Student: The target is large ribosomal subunit protein eL30 from Saccharolobus solfataricus: MIKVSEQQVSFEGELKSLLKTGKVIFGAKRAIKYIKLSKVKMVIVASTLRGDLKQDIMHYAKLSNIPVYEYKGSGWDLGTLCGKPFMISTISIIDEGDSKILDIIKER

The starting design is an antibody Fv: VH: QVQLVQSGAEVKKPGASVKVSCKASGYTFTDLRMHWVRQAPGQGLEWMGYISPRKGEAKYNEKFKGKATMTSDTSASTAYMELSSLRSDDTAVYYCARSEEPSHALDYWGQGTTVTVSS VL: DIVMTQSPSTLSASVGDRVTITCKASQSVLPFLAWYQQKPGKAPKLLISDATNLRSGVPSRFSGSGSGTEFTLTISSLQPDDFATYFCQQSFEYPETFGQGTKLEIK

Predicted complex (target, then binder):
Amino acid sequence: MIKVSEQQVSFEGELKSLLKTGKVIFGAKRAIKYIKLSKVKMVIVASTLRGDLKQDIMHYAKLSNIPVYEYKGSGWDLGTLCGKPFMISTISIIDEGDSKILDIIKER
Amino acid sequence: QVQLVQSGAEVKKPGASVKVSCKASGYTFTDLRMHWVRQAPGQGLEWMGYISPRKGEAKYNEKFKGKATMTSDTSASTAYMELSSLRSDDTAVYYCARSEEPSHALDYWGQGTTVTVSS
Amino acid sequence: DIVMTQSPSTLSASVGDRVTITCKASQSVLPFLAWYQQKPGKAPKLLISDATNLRSGVPSRFSGSGSGTEFTLTISSLQPDDFATYFCQQSFEYPETFGQGTKLEIK
């Protein structure tokens, strides 16, 4: 039996690995900019991202065939996971580094 | 402290190969990628590629595919770069350099290994 | 490939001068822009990461700025130890690329 909790643990572990060796950009407005330029491999959004920004990200990511992962926690939870003293609503992945973060969507 | 120590200078004839080593200390070798950068005499810096010690996988600048092979030995905390079918224009100083996170800048460099290819 | 173009190629200046070195990228590379100093016979030394972040142990007379595709390295009051060659580098995408270098010489 495959557990949903294993997917959540894999995300947090792979996010940590991503931050060690990968290239990420924070912020929803910057995400939209780089999505339009096709410079983003995947976007992570927190559950608390403003609806208008989320709608824009989903729209442009679809046009560019960029997967979007919706993290169930808040922007504060995501900021804490990234080791930052501020909320993070959006993470743009430029390079996954040594992480397997891009594979979390494929396992669905 | 972080230190990258490279193998000594090499003099080779055209057609030979050379393997340069880069021994890392002062950090967890598998945490960060190791890059190779060349500098021909009197010239600028040219990125050659990296090795990921964690994955055992390399990424090459297309210019050096087929010329360079990058590997690592995690038990020895050592990265290697082999250059094959040497020509005189492969004469250069070859640096290993560690990428730091999250900036991806090259924060620590080896002392450089001079490879001279002459007949 | 992203082309990094430095200017000037050679700069002659005196101790105490304020000098500025410019690096132009063929596309946006923020925040992945670094500056290095290299003295003859030595490995490059990282001065600035993320376009503006001064590295620990680097004198405060060095500063970086820029946005979009144009970046500058400034030395506010040139010291004898600063005569060297300077390189910018982008690590936004592969292959990573360096500017051609700026040699800073004593006038």

How does it sit?

Tutor: All structures and binding outcomes here are computed estimates, not measurements. Numbering runs sequentially along each chain; binder residues carry VH or VL, and the rest are the target's.

VH Asp31 forms a salt bridge with Lys20, while VH Arg33 pairs with Asp95 and Asp98. CDR-H3 lies along Lys20 to Lys23, and the VL loops cover Lys23, Ile25, Tyr34, Lys39 and Ile94.

Student: VH Lys55 rests against Asp98, VH His104 against Thr21, Gly22 and Lys23, and VL Pro31 against Ile25. Does the variant with VH K55H/H104D and VL P31L still hold on as well?

Tutor: Yes, about as well in the prediction, so the start remains our working design. VH His55 adds a hydrogen bond to the Asp98 backbone, VH Asp104 touches only Lys23, and VL Leu31 moves to Arg30. Gains and losses may cancel.

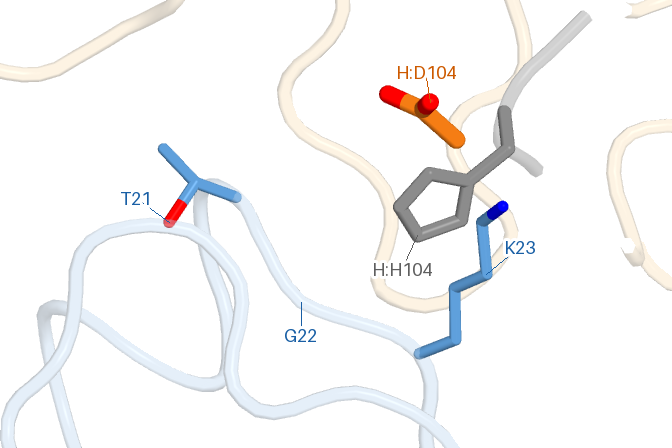
VH H104D beside Thr21, Gly22 and Lys23, with the old side chain gray, the new one orange and target residues blue. Here and below, any dashes link polar atoms that lie close in one sampled model; the description keeps to bonds found in a majority of the models.

Student: The VL Ser91 backbone hydrogen-bonds to Lys23, and VL Tyr94 grazes Lys23 and Asp95. Should I expect VL S91Q/Y94E to boost binding?

Tutor: No, expect a decline. No reliable binding arrangement emerges, so contacts cannot explain it. Glutamate might repel Asp95, or glutamine might crowd the loop.

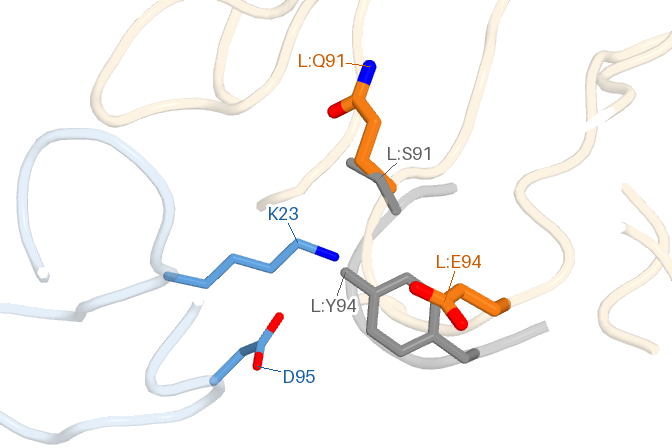
VL S91Q/Y94E near Lys23 and Asp95.

Student: VH His104 also hydrogen-bonds to the Gly22 backbone, and the VL Leu30 backbone to Tyr34. Is VH H104E with VL L30Q expected to keep, gain or lose binding?

Tutor: It is likely to lose binding. The antibody's placement is uncertain, and neither swap can be blamed separately.

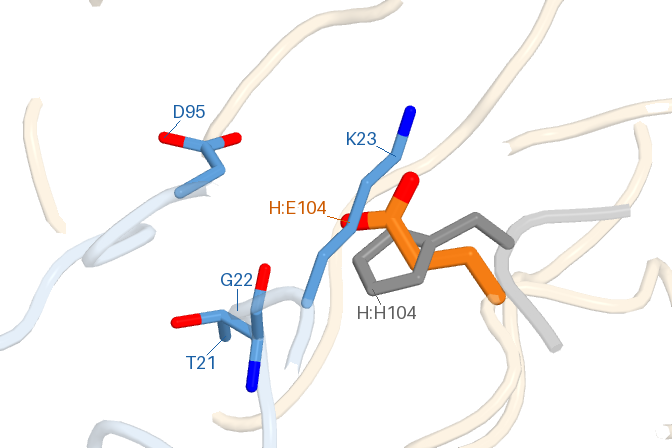
VH H104E with Thr21, Gly22, Lys23 and Asp95.

Student: VH His104 and VL Tyr94 both border Lys23. Is VH H104D with VL Y94R harmful or helpful to the complex?

Tutor: Neither; it is predicted to be roughly neutral, and we keep the start. VH Asp104 forms a salt bridge with Lys23, and VL Arg94 with Asp95, but VH Asp31 loses its bridge to Lys20. Charges must shed water to pair, which may also limit the return.

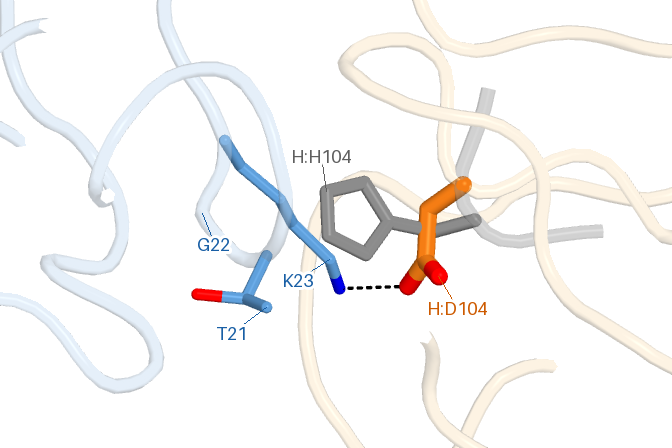
VH H104D alongside Thr21, Gly22 and Lys23.

Student: VH Ser99 and VH Pro102 make no lasting contact with the target. Is VH S99G/P102E an upgrade?

Tutor: Yes, a large predicted upgrade, and it becomes the working design. VH Glu102 reaches Lys84 in a salt bridge, plausibly giving CDR-H3 another anchor. VH Gly99 still has no stable contact, but adding glycine and removing proline both free the backbone, so either swap could contribute.

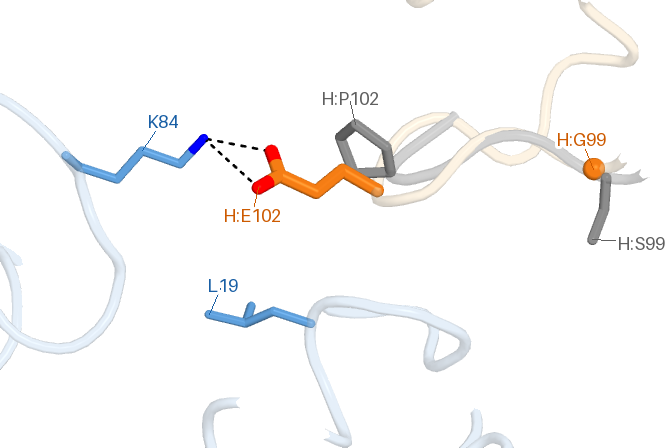
VH S99G/P102E with Leu19 and Lys84.

Student: VH Arg33 now touches Thr21 and Gly97 while pairing with Asp95 and Asp98, and VL Pro31 meets Ile25. Does VH R33H with VL P31I hold on as well as before?

Tutor: Yes, the modelled hold is about equal, so neither swap is adopted here. VH His33 lies against Thr21 and hydrogen-bonds to Asp98, and VL Ile31 stays on Ile25. New packing of VH Glu102 against Leu19 and Val24 may offset the lost salt bridges.

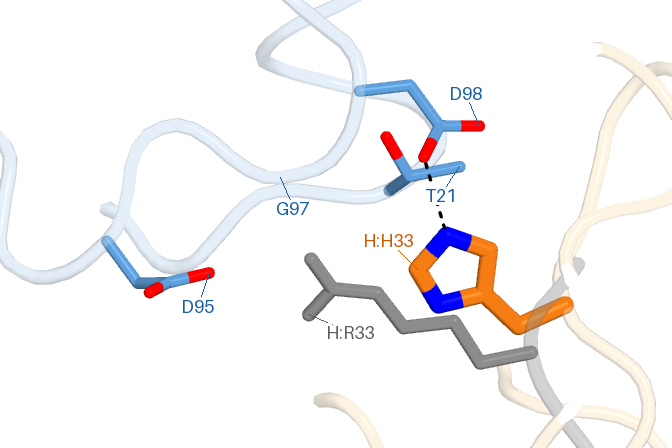
VH R33H among Thr21, Asp95, Gly97 and Asp98.

Student: VH Arg33 has those same partners, VH Glu100 has no regular one, and VH His104 spans Thr21 to Lys23. Should I expect a boost from VH R33H/E100M/H104Q?

Tutor: Yes, a boost is likely, and all three swaps carry forward. VH His33 again bonds to Asp98, VH Met100 only brushes Lys20, and VH Gln104 leans on Lys23. VH Glu102 gains a backbone-to-backbone hydrogen bond with Val24, suggesting that the loop settles better against that target strand. No single swap can take the credit.

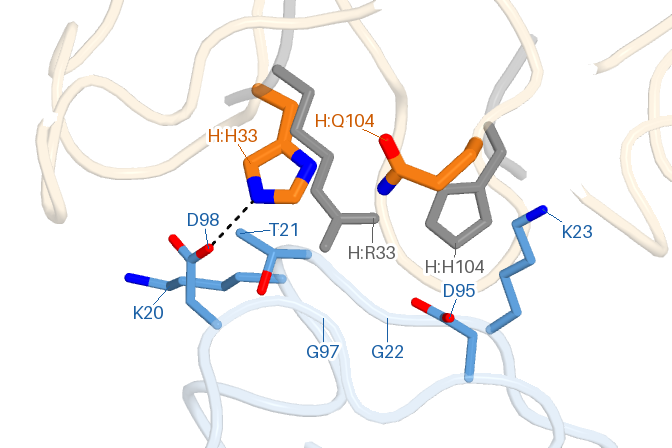
VH R33H/H104Q with Lys20 to Lys23, Asp95, Gly97 and Asp98.

Student: VH Glu101 sits against Lys20, VH Gln104 against Lys23, and VL Pro31 against Ile25. Would VH E101Q/Q104Y with VL P31Q keep, gain or lose binding?

Tutor: It is likely to lose a great deal. Without a dependable model of this complex, I can only suggest that tyrosine is too bulky near Lys23, or that polar glutamine suits the nonpolar Ile25 poorly.

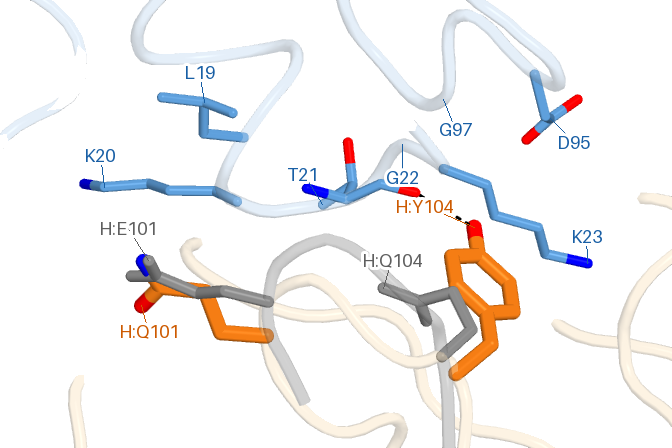
VH E101Q/Q104Y with Leu19 to Lys23, Asp95 and Gly97.

Student: VH His33 contacts Thr21 and Asp98, and VH Gln104 contacts Lys23. Is VH H33L/Q104H harmful or helpful?

Tutor: Very harmful, by the prediction. VH Leu33 keeps Thr21 but cannot hydrogen-bond to Asp98 through its side chain. Although VH His104 bonds to the Thr21 and Gly22 backbones, VH Glu102 loses Val24 and Phe26. The likely cost is a less well seated CDR-H3.

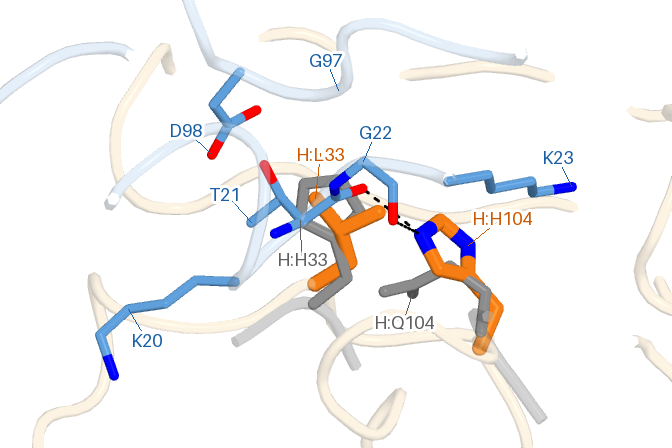
VH H33L/Q104H with Lys20 to Lys23, Gly97 and Asp98.

Student: VL Pro31 touches Ile25, and the VL Ser91 backbone bonds to Lys23. Is VL P31I/S91T an upgrade?

Tutor: Yes, a predicted upgrade, and both swaps join the working design. Each new residue keeps its predecessor's contact. The neighboring VL Leu30 now nestles against Ile25, Tyr34 and Ile94, while VL hydrogen bonds to Tyr34 disappear. Better cover of this hydrophobic patch probably outweighs them.

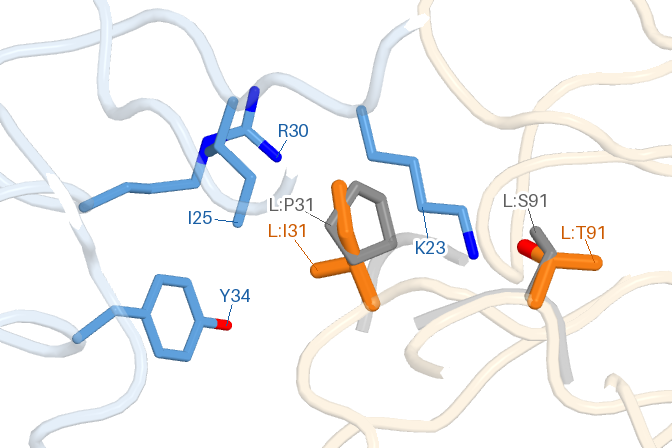
VL P31I/S91T with Lys23, Ile25, Arg30 and Tyr34.

Student: VH Glu101 now forms a salt bridge with Lys20, and VH Gln104 touches Thr21 and Lys23. Does the VH E101S/Q104F variant still hold on as well?

Tutor: No, it is predicted to hold far less well, with no trustworthy placement. As with tyrosine, a large aromatic ring at VH 104 may not fit, though both variants also remove the charge at VH 101.

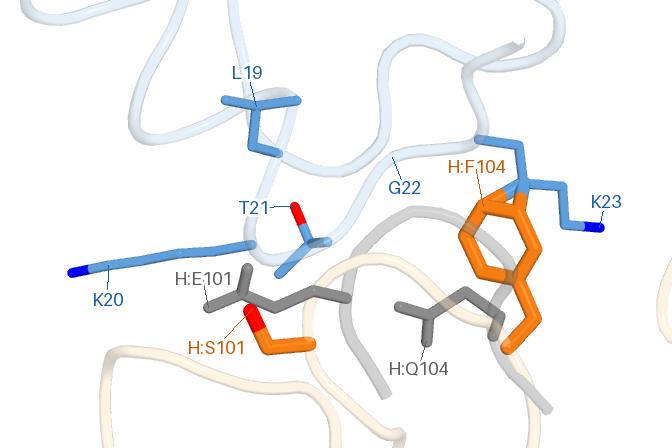
VH E101S/Q104F along Leu19 to Lys23.

Student: VH His33 bonds to Asp98, and VH Glu101 pairs with Lys20. Should I expect VH H33R/E101S to boost binding?

Tutor: No, expect little change; the working design stands. VH Arg33 pairs with Asp98 and bonds to the Thr21 backbone, while VH Ser101 scarcely reaches Leu19 and Lys20. The VH 101 charge therefore looks dispensable, pointing to phenylalanine in the previous variant, unless arginine compensates here.

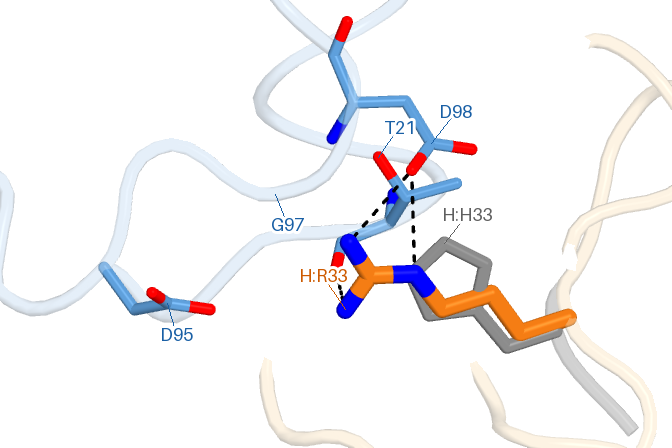
VH H33R near Thr21, Asp95, Gly97 and Asp98.

Student: VH Glu102 makes backbone hydrogen bonds with Leu19 and Val24, touches Phe26 and pairs with Lys84. VH Gln104 meets Thr21 and Lys23. Is VH E102G/Q104H expected to keep, gain or lose binding?

Tutor: It is likely to lose binding. VH Gly102 retains only the Leu19 backbone bond, while VH His104 bonds to the Thr21 backbone and touches Lys23. Losing the VH 102 side chain plausibly costs packing, although the histidine may share the blame.

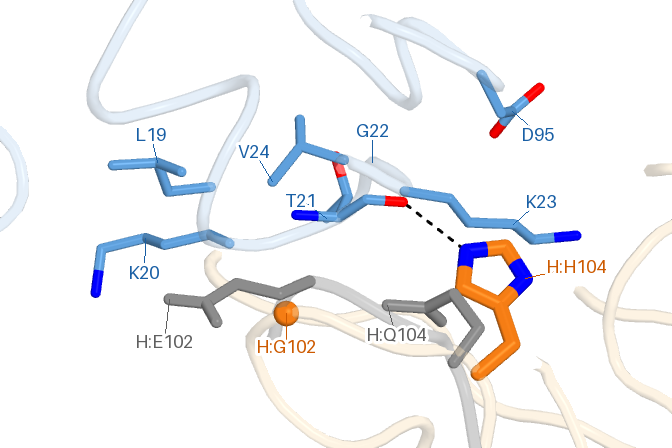
VH E102G/Q104H with Leu19 to Val24 and Asp95.

Student: VH Glu102 has those same contacts, VH His33 meets Thr21 and Asp98, and VL Tyr94 lies on Lys23. Is VH H33T/E102Y with VL Y94I harmful or helpful?

Tutor: Neither; the computed effect is roughly neutral, so it is not adopted. VH Thr33 keeps only Thr21, and VL Ile94 has no lasting contact. VH Tyr102 preserves the backbone bonds, presses against Leu19, Val24, Phe26 and Lys84, and bonds to the Cys82 backbone. Filling this site may matter more than carrying a charge.

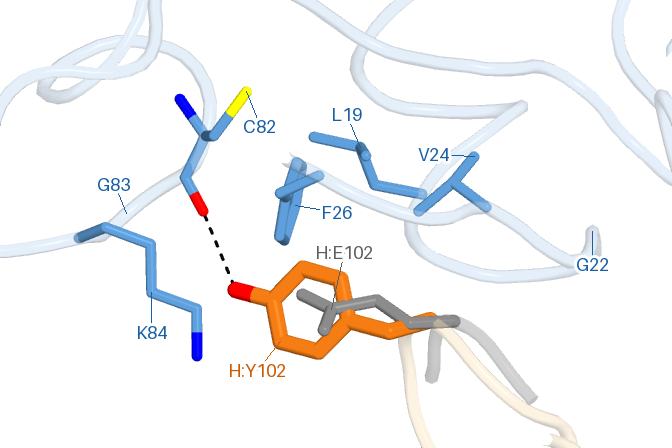
VH E102Y with Leu19, Val24, Phe26, Cys82 and Lys84.

Student: Which design is best overall?

Tutor: The one carrying VH R33H/S99G/E100M/P102E/H104Q and VL P31I/S91T, predicted to bind far better than the start: VH: QVQLVQSGAEVKKPGASVKVSCKASGYTFTDLHMHWVRQAPGQGLEWMGYISPRKGEAKYNEKFKGKATMTSDTSASTAYMELSSLRSDDTAVYYCARGMEESQALDYWGQGTTVTVSS VL: DIVMTQSPSTLSASVGDRVTITCKASQSVLIFLAWYQQKPGKAPKLLISDATNLRSGVPSRFSGSGSGTEFTLTISSLQPDDFATYFCQQTFEYPETFGQGTKLEIK

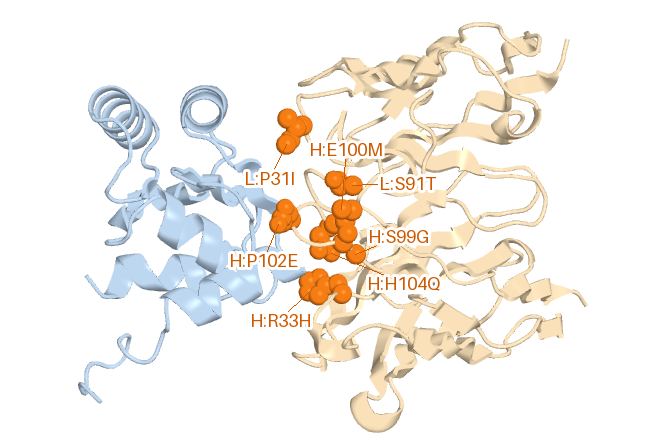
The whole final complex, with the target pale blue, the binder pale orange and side chains that differ from the start as orange spheres.

Student: What does this target want from a binder?

Tutor: The predictions favor a CDR-H3 whose backbone bonds to Leu19 and Val24, with a substantial side chain at VH 102, glutamate or tyrosine, reaching Phe26 and Lys84. Histidine or arginine at VH 33 suits Asp98, though threonine is tolerated alongside other swaps, and glutamine at VH 104 fits beside Lys23. They also favor hydrophobic VL Leu30, VL Ile31 and VL Phe32 over the Ile25 patch, with the VL Thr91 backbone holding Lys23.

They disfavor variants with phenylalanine or tyrosine at VH 104, glycine at VH 102, leucine at VH 33, or glutamine at VL 30, 31 or 91, although each warning rests on combined swaps. Extra salt bridges alone do not assure better predicted binding.